Engineer: The target is a bacterial MerR family transcriptional regulator.

Target sequence: MTQRRLSKAVGIGTASRLTDVEVHTLRYWEDEFGGLLDPIRTEGGQRRYRPEDIDLIERIKGLLRDEMLTIPGARRRLVEEAQAA

Starting minibinder: SNMSEEEVKKGLEALAKELKELKESAKKYSKEELKKKMREIADAIAPLQYQAAKLPKKARAKLDKKADELRFELFKFNKEIEQ

Computed backbone of the complex, before any changes:
Amino acid sequence: MTQRRLSKAVGIGTASRLTDVEVHTLRYWEDEFGGLLDPIRTEGGQRRYRPEDIDLIERIKGLLRDEMLTIPGARRRLVEEAQAA
Amino acid sequence: SNMSEEEVKKGLEALAKELKELKESAKKYSKEELKKKMREIADAIAPLQYQAAKLPKKARAKLDKKADELRFELFKFNKEIEQ
Repeated sequence: MTQRRLSKAVGIGTASRLTDVEVHTLRYWEDEFGGLLDPIRTEGGQRRYRPEDIDLIERIKGLLRDEMLTIPGARRRLVEEAQAA
Repeated sequence: SNMSEEEVKKGLEALAKELKELKESAKKYSKEELKKKMREIADAIAPLQYQAAKLPKKARAKLDKKADELRFELFKFNKEIEQ
């Protein structure tokens, strides 16, 4: 079953609205979670978030907000989850 | 607009004070209400760390350490309320 999320990438403003994460926080997370959260860049330098990037942003929220992990702890958890997939 | 090192530090200290006060009044709240208030505190840390990232490396390192200490206090309290 093909998921429609594979068909679209969105800009940072739309990603912010979809996830309820401020634009500045998304930029900060890109820096801190580099190698994991790596949105596409247009030729003009604008960020484009695929559906899997949106899912990852939601996962980062859960780790930092619901589980209260530190940034290094959240990064480690995400690496472990990626390796187990 | 950019914040100074001292402004970011005071912001983190204010959030730490909010957490202390929440812990002192924890019996007033359900577990869900405590979690919601803790999420609000945690959400406020990220914008401060974004501002810290614009500062020189030494200042950023000190502020990130302070931010991580606050997140660890949130983690410990979260563990306590899950008991």

Analyst: Every structure and every effect on binding discussed here is a computed prediction, not a measurement.

Engineer: True or false: changing Tyr50 to Gly, in the binder's second helix, is predicted to loosen binding.

Analyst: False; predicted binding is tighter, and this becomes the parent sequence. The tyrosine lies against target His24 and Tyr28, which glycine only grazes. Binder Ala53 now meets Tyr28, and binder Arg60 gains a salt bridge to target Asp31. Removing the ring may let the helices settle differently, though that need not help in every sequence.

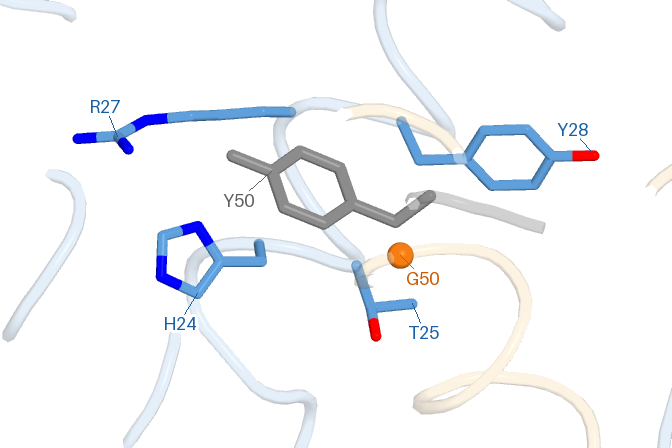
Tyr50 to Gly beside target His24, Thr25 and Tyr28, with the old side chain gray, the new one orange and target residues blue. Dashes in these pictures mark polar contacts in a single prediction; a bond that most other predictions lack is treated as absent in the text.

Engineer: In which direction does Ala46 to Tyr, in the same helix, push binding?

Analyst: Sharply downward in the prediction, with no reliable bound arrangement. The alanine just brushes target Thr25 and Trp29, and a large, rigid ring probably cannot fit there. We keep the parent sequence.

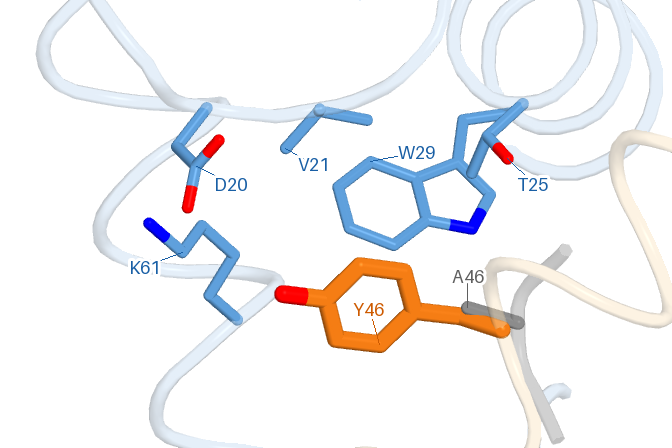
Ala46 to Tyr near target Thr25, Trp29 and Lys61.

Engineer: Does Arg39 to Glu, earlier in that helix, improve binding?

Analyst: No, it is predicted to bind far worse, and is dropped. The arginine rests against target Arg65, despite their like charges, and forms a salt bridge with target Asp66. The variant has no dependable placement, perhaps because glutamate would repel Asp66.

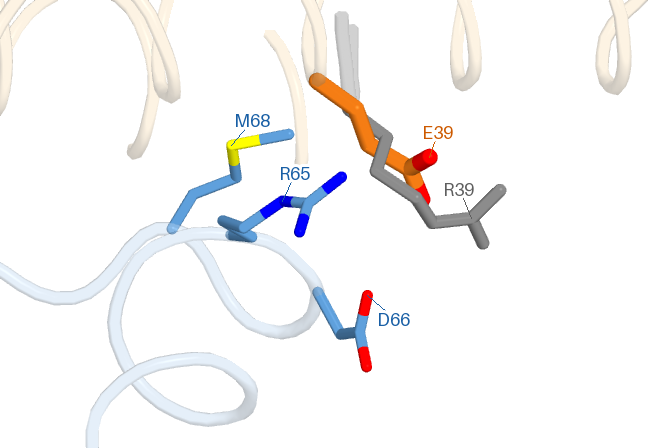
Arg39 to Glu beside target Arg65, Asp66 and Met68.

Engineer: True or false: Lys54 to Gln, also in the second helix, weakens predicted binding.

Analyst: False; modelled binding is much stronger, so the replacement joins the parent sequence. Lysine only leans on target His24, while glutamine keeps that contact and adds a hydrogen bond. A neutral amide can donate or accept such bonds, which plausibly suits histidine.

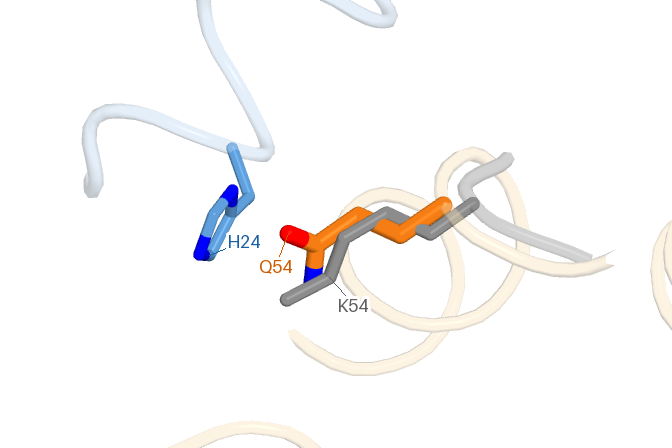
Lys54 to Gln beside target His24.

Engineer: Which way does Phe75 to Ile, in the binder's third helix, move binding?

Analyst: Far downward, as computed, so phenylalanine stays. Its ring sits against Leu69 in a target loop, and with isoleucine no convincing complex emerges. Both are hydrophobic, so the shorter, branched side chain may lack the reach or shape.

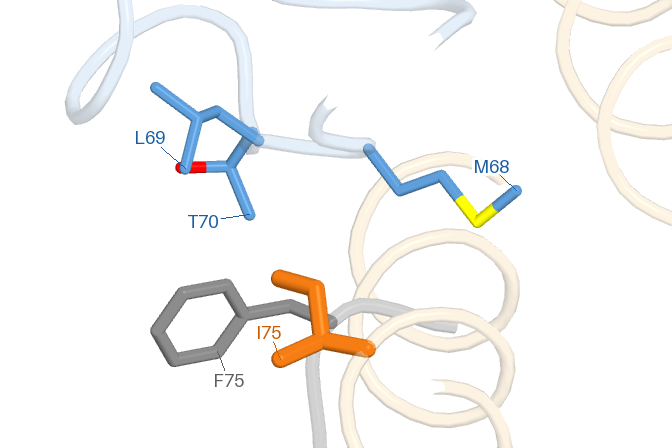
Phe75 to Ile near target Met68, Leu69 and Thr70.

Engineer: Does the binder hold on better with Gln51 to Ser, back in the second helix?

Analyst: No, predicted binding is much worse, and the variant is set aside. Glutamine only skims target His24, and serine makes no lasting contact. Binder Ala46 loses its backbone hydrogen bond to target Thr25, while binder Ala53 and Gln54 lose packing against target Tyr28 and His24. Contacts appear elsewhere, suggesting a shifted binder, but Gln51's own faint contact does not explain so large a loss.

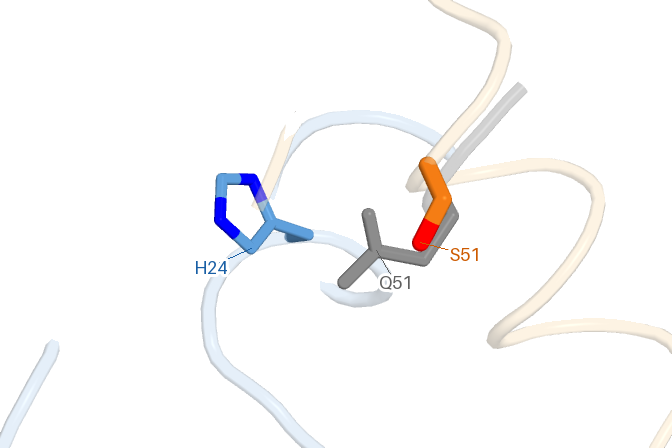
Gln51 to Ser near target His24.

Engineer: True or false: Arg39 to Ala together with Leu74 to Val is predicted to bind less tightly than the parent sequence.

Analyst: True, much less tightly in the prediction, so neither is kept. In this parent sequence, Arg39 lies along target Arg65 and Asp66, and Leu74, in the third helix, meets target Met68. The variant finds no trustworthy position. Both side chains shrink and could leave gaps, but their effects cannot be separated.

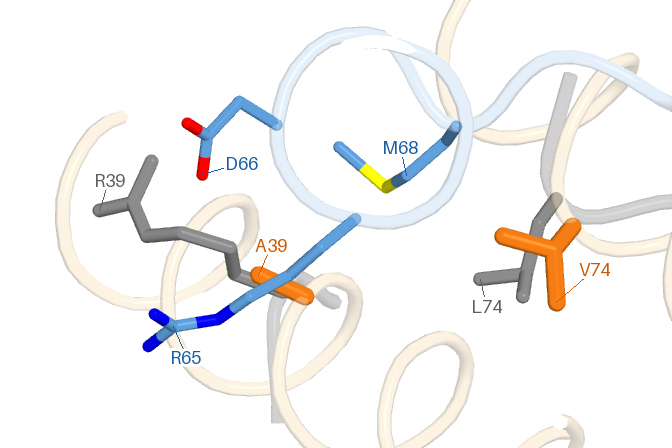
Arg39 to Ala and Leu74 to Val near target Arg65, Asp66 and Met68.

Engineer: Where does Arg39 to Leu send binding?

Analyst: Steeply down in the model, and arginine stays. Leucine still touches target Arg65 but trades Asp66 for Met68. Even a new hydrogen bond from binder Lys35 to the backbone of target Asp66 does not compensate. Hydrophobic contact seems a poor substitute for a long, positive side chain here.

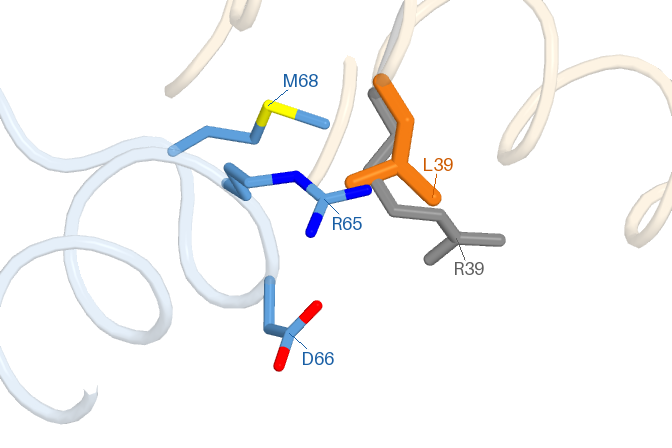
Arg39 to Leu beside target Arg65, Asp66 and Met68.

Engineer: Do Arg71 to Lys and Phe75 to Tyr, both in the third helix, help binding?

Analyst: No, the pair is predicted to bind far worse and is discarded. Arg71 contacts target Leu64 and Thr70, and Phe75 contacts target Leu69; the variant cannot be placed with confidence. Lysine lacks arginine's flat tip, and tyrosine brings a hydroxyl to a greasy patch, so either could be responsible.

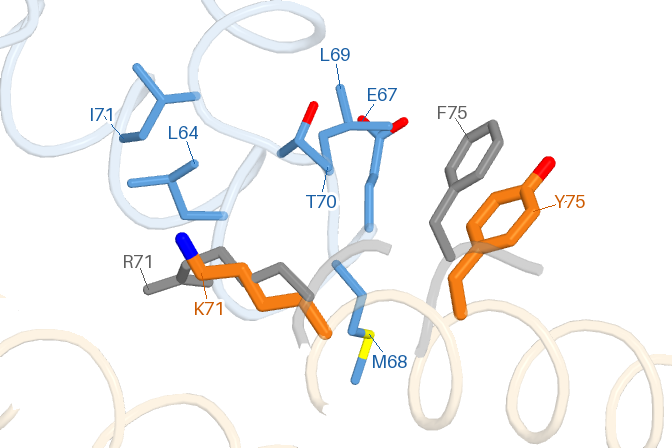
Arg71 to Lys and Phe75 to Tyr near target Leu64, Leu69 and Thr70.

Engineer: True or false: Arg39 to Asp lowers predicted binding.

Analyst: True; the predicted drop is large, and the parent sequence stands. No credible complex forms. Aspartate is probably too short to reproduce arginine's contacts with target Arg65 and Asp66 and, like glutamate, puts negative charge near Asp66.

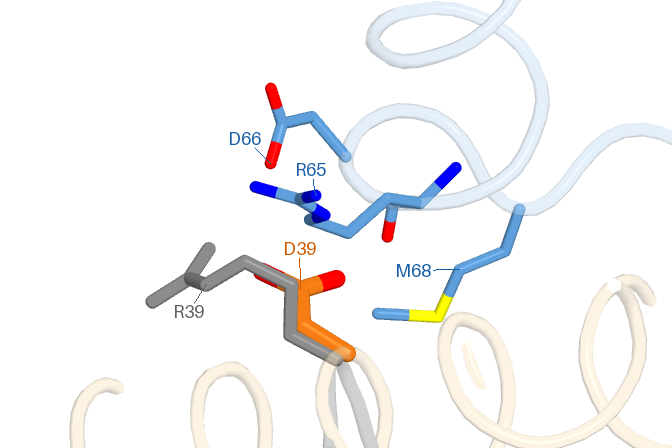
Arg39 to Asp, laid onto the earlier design's pose, near target Arg65, Asp66 and Met68.

Engineer: In which direction do Ala53 to Ile and Arg71 to Gln take binding?

Analyst: Strongly downward in the prediction, so both are left behind. Ala53, in the second helix, fits against target Tyr28, and Arg71 reaches target Leu64 and Thr70. The variant's placement is uncertain. Isoleucine may crowd Tyr28 and glutamine may fall short, but neither can be singled out.

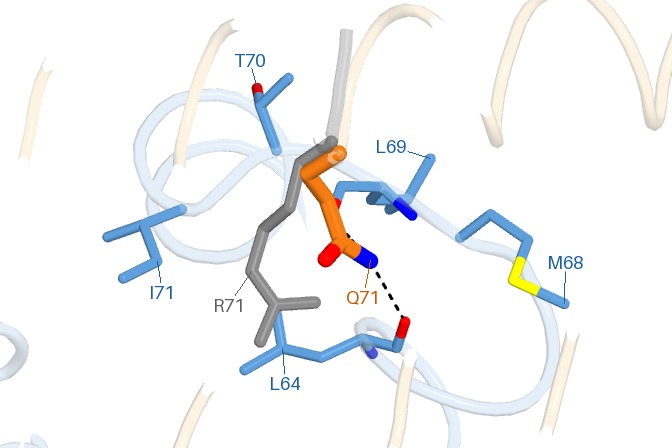
Arg71 to Gln near target Leu64, Thr70 and Ile71.

Engineer: Is binding better with Arg39 to Lys plus Ala42 to Val, about a helical turn apart?

Analyst: No, computed binding is worse, and the parent sequence is unchanged. Lysine gives up arginine's packing but forms a salt bridge with target Asp66. Valine presses against target Arg65 and Met68, which alanine hardly reaches. These contacts look reasonable and do not explain the decline.

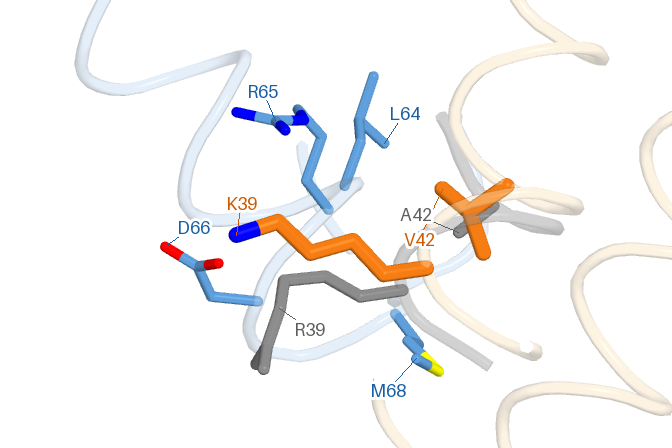
Arg39 to Lys and Ala42 to Val near target Arg65, Asp66 and Met68.

Engineer: True or false: Arg71 to Lys on its own is predicted to weaken binding.

Analyst: True, modelled binding is far weaker, with no reliable docking, so Arg71 stays. The charge is unchanged, which suggests that arginine's length and flat guanidinium group matter against target Leu64 and Thr70. This replacement could account for the earlier loss alongside Phe75 to Tyr, leaving the tyrosine's effect unknown.

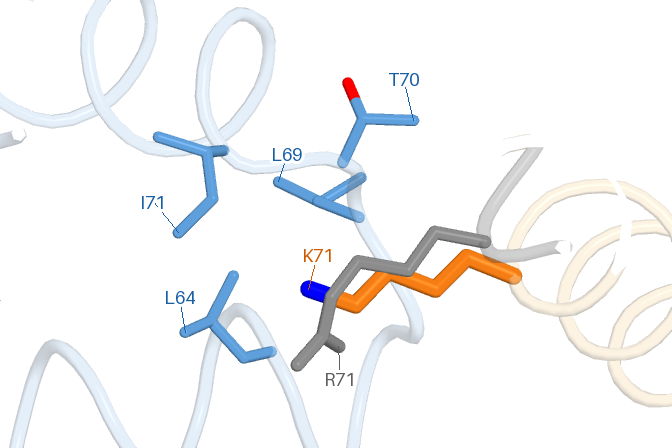
Arg71 to Lys near target Leu64, Thr70 and Ile71.

Engineer: Which way does Ala53 to Met shift binding?

Analyst: A long way down, as predicted, and it is not kept. Alanine touches only target Tyr28, whereas methionine also reaches target Arg27 and Asp31. The extra contact brings no benefit, perhaps because bulk here disturbs the close approach to Tyr28, as isoleucine might.

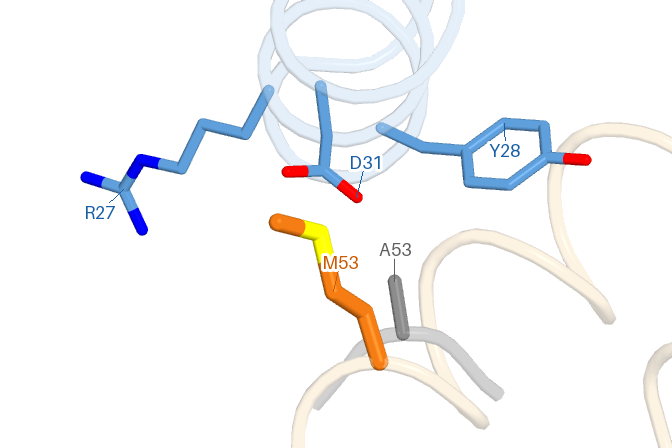
Ala53 to Met beside target Arg27, Tyr28 and Asp31.

Engineer: Do Asp43 to Thr and Ala46 to Glu, both in the second helix, improve binding?

Analyst: Yes, predicted binding goes up, and both enter the parent sequence. Threonine stays against target Arg65 but loses aspartate's salt bridge. Glutamate takes over that bridge, keeps the backbone hydrogen bond to target Thr25, and lies against Thr25 and target Trp29. Binder Asp64 also meets target Tyr28, and binder Asp68 hydrogen-bonds to the backbone of target Ile71. Moving the acid may pair it better with Arg65, but the credit belongs to the pair.

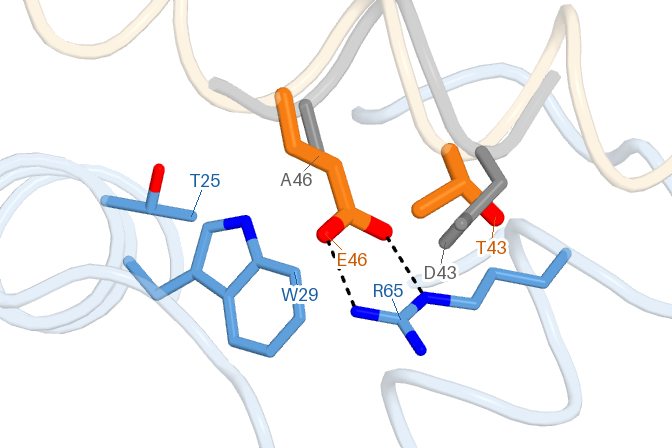
Ala46 to Glu and Asp43 to Thr beside target Thr25, Trp29 and Arg65.

Engineer: True or false: Gly50 to Tyr, restoring the starting residue, now loosens predicted binding.

Analyst: False; predicted binding is roughly equal, and glycine stays. Tyrosine regains its packing with target His24 and Tyr28, but binder Glu46 loses its hydrogen bond to target Thr25 and its contact with Trp29. These changes may cancel, so glycine's earlier advantage seems to depend on the surrounding sequence.

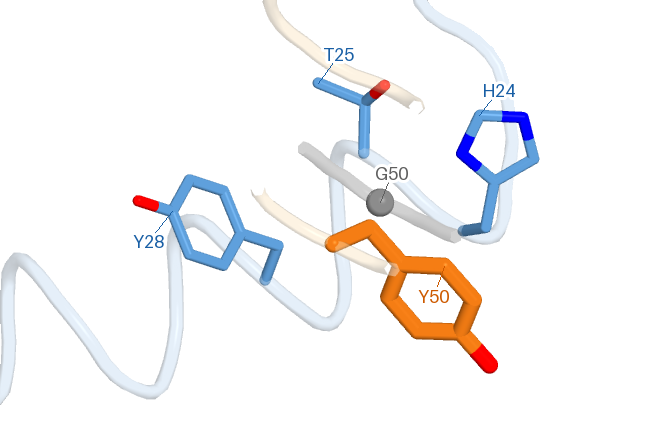
Gly50 to Tyr beside target His24, Thr25 and Tyr28.

Engineer: In which direction does Arg39 to Lys alone push binding?

Analyst: Nowhere much; computed binding stays put, and we retain arginine. In this parent sequence arginine contacts target Arg65 and forms a salt bridge with Asp66, and lysine does both. Either long, positive side chain seems to serve. That casts suspicion on Ala42 to Val in the earlier pair, though the parent sequence differed.

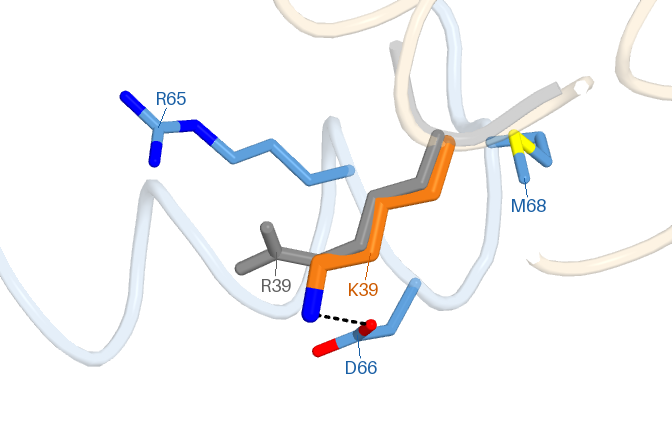
Arg39 to Lys beside target Arg65, Asp66 and Met68.

Engineer: Does Glu46 to Leu, combined with Phe72 to His in the third helix, strengthen binding?

Analyst: No, it is predicted to bind far worse, and neither is adopted. Leucine keeps the backbone hydrogen bond to target Thr25 and touches target Trp29 and Leu64, but loses the salt bridge with Arg65. Histidine scarcely reaches target Thr70, where phenylalanine sits snugly. Binder Asp64 and Asp68 also lose their links to target Tyr28 and Ile71. Either replacement could drive the loss.

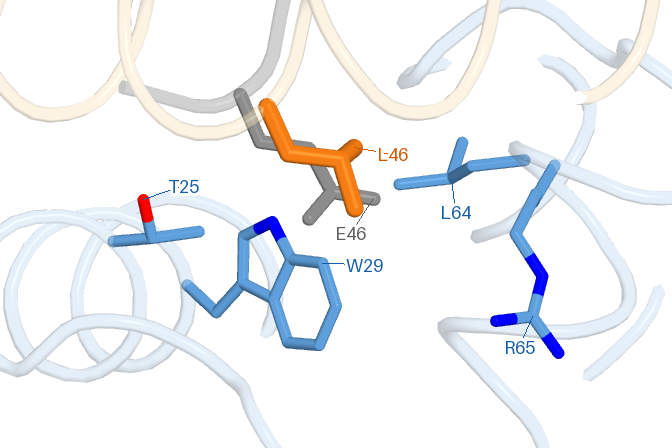
Glu46 to Leu near target Thr25, Trp29, Leu64 and Arg65.

Engineer: Which design comes out best overall?

Analyst: The one carrying Tyr50 to Gly, Lys54 to Gln, Asp43 to Thr and Ala46 to Glu. It is predicted to bind far better than the starting design, with a confidently modelled interface.

Final sequence: SNMSEEEVKKGLEALAKELKELKESAKKYSKEELKKKMREIATAIEPLQGQAAQLPKKARAKLDKKADELRFELFKFNKEIEQ

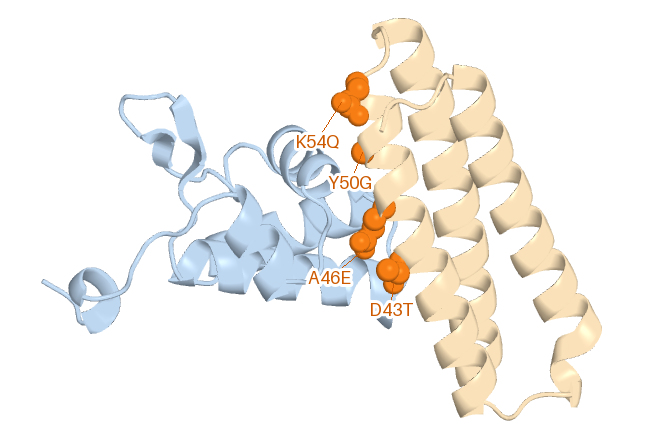
The final complex, with the target pale blue, the binder pale orange and side chains that differ from the start as orange spheres.

Engineer: What does this target want from a binder?

Analyst: Along the binder's second helix, the predictions favor a long, positive side chain at 39 facing target Asp66, and Thr43 together with Glu46, whose acid pairs with target Arg65. They favor a small residue at 53 against target Tyr28, and glutamine at 51 and 54 near target His24. Position 50 takes glycine or tyrosine in the final setting.

In the third helix, they favor arginine at 71 and phenylalanine at 75 against the target's Leu64 to Ile71 stretch. Binder Met38, Phe72, Leu74 and Asn78 also line that stretch, Gln49 hydrogen-bonds to target Tyr28, and Arg60 pairs with target Asp31 and Glu32, though none of these is varied alone.

The predictions argue against acids or leucine at 39, tyrosine at 46, serine at 51, bulk at 53, lysine at 71 and isoleucine at 75.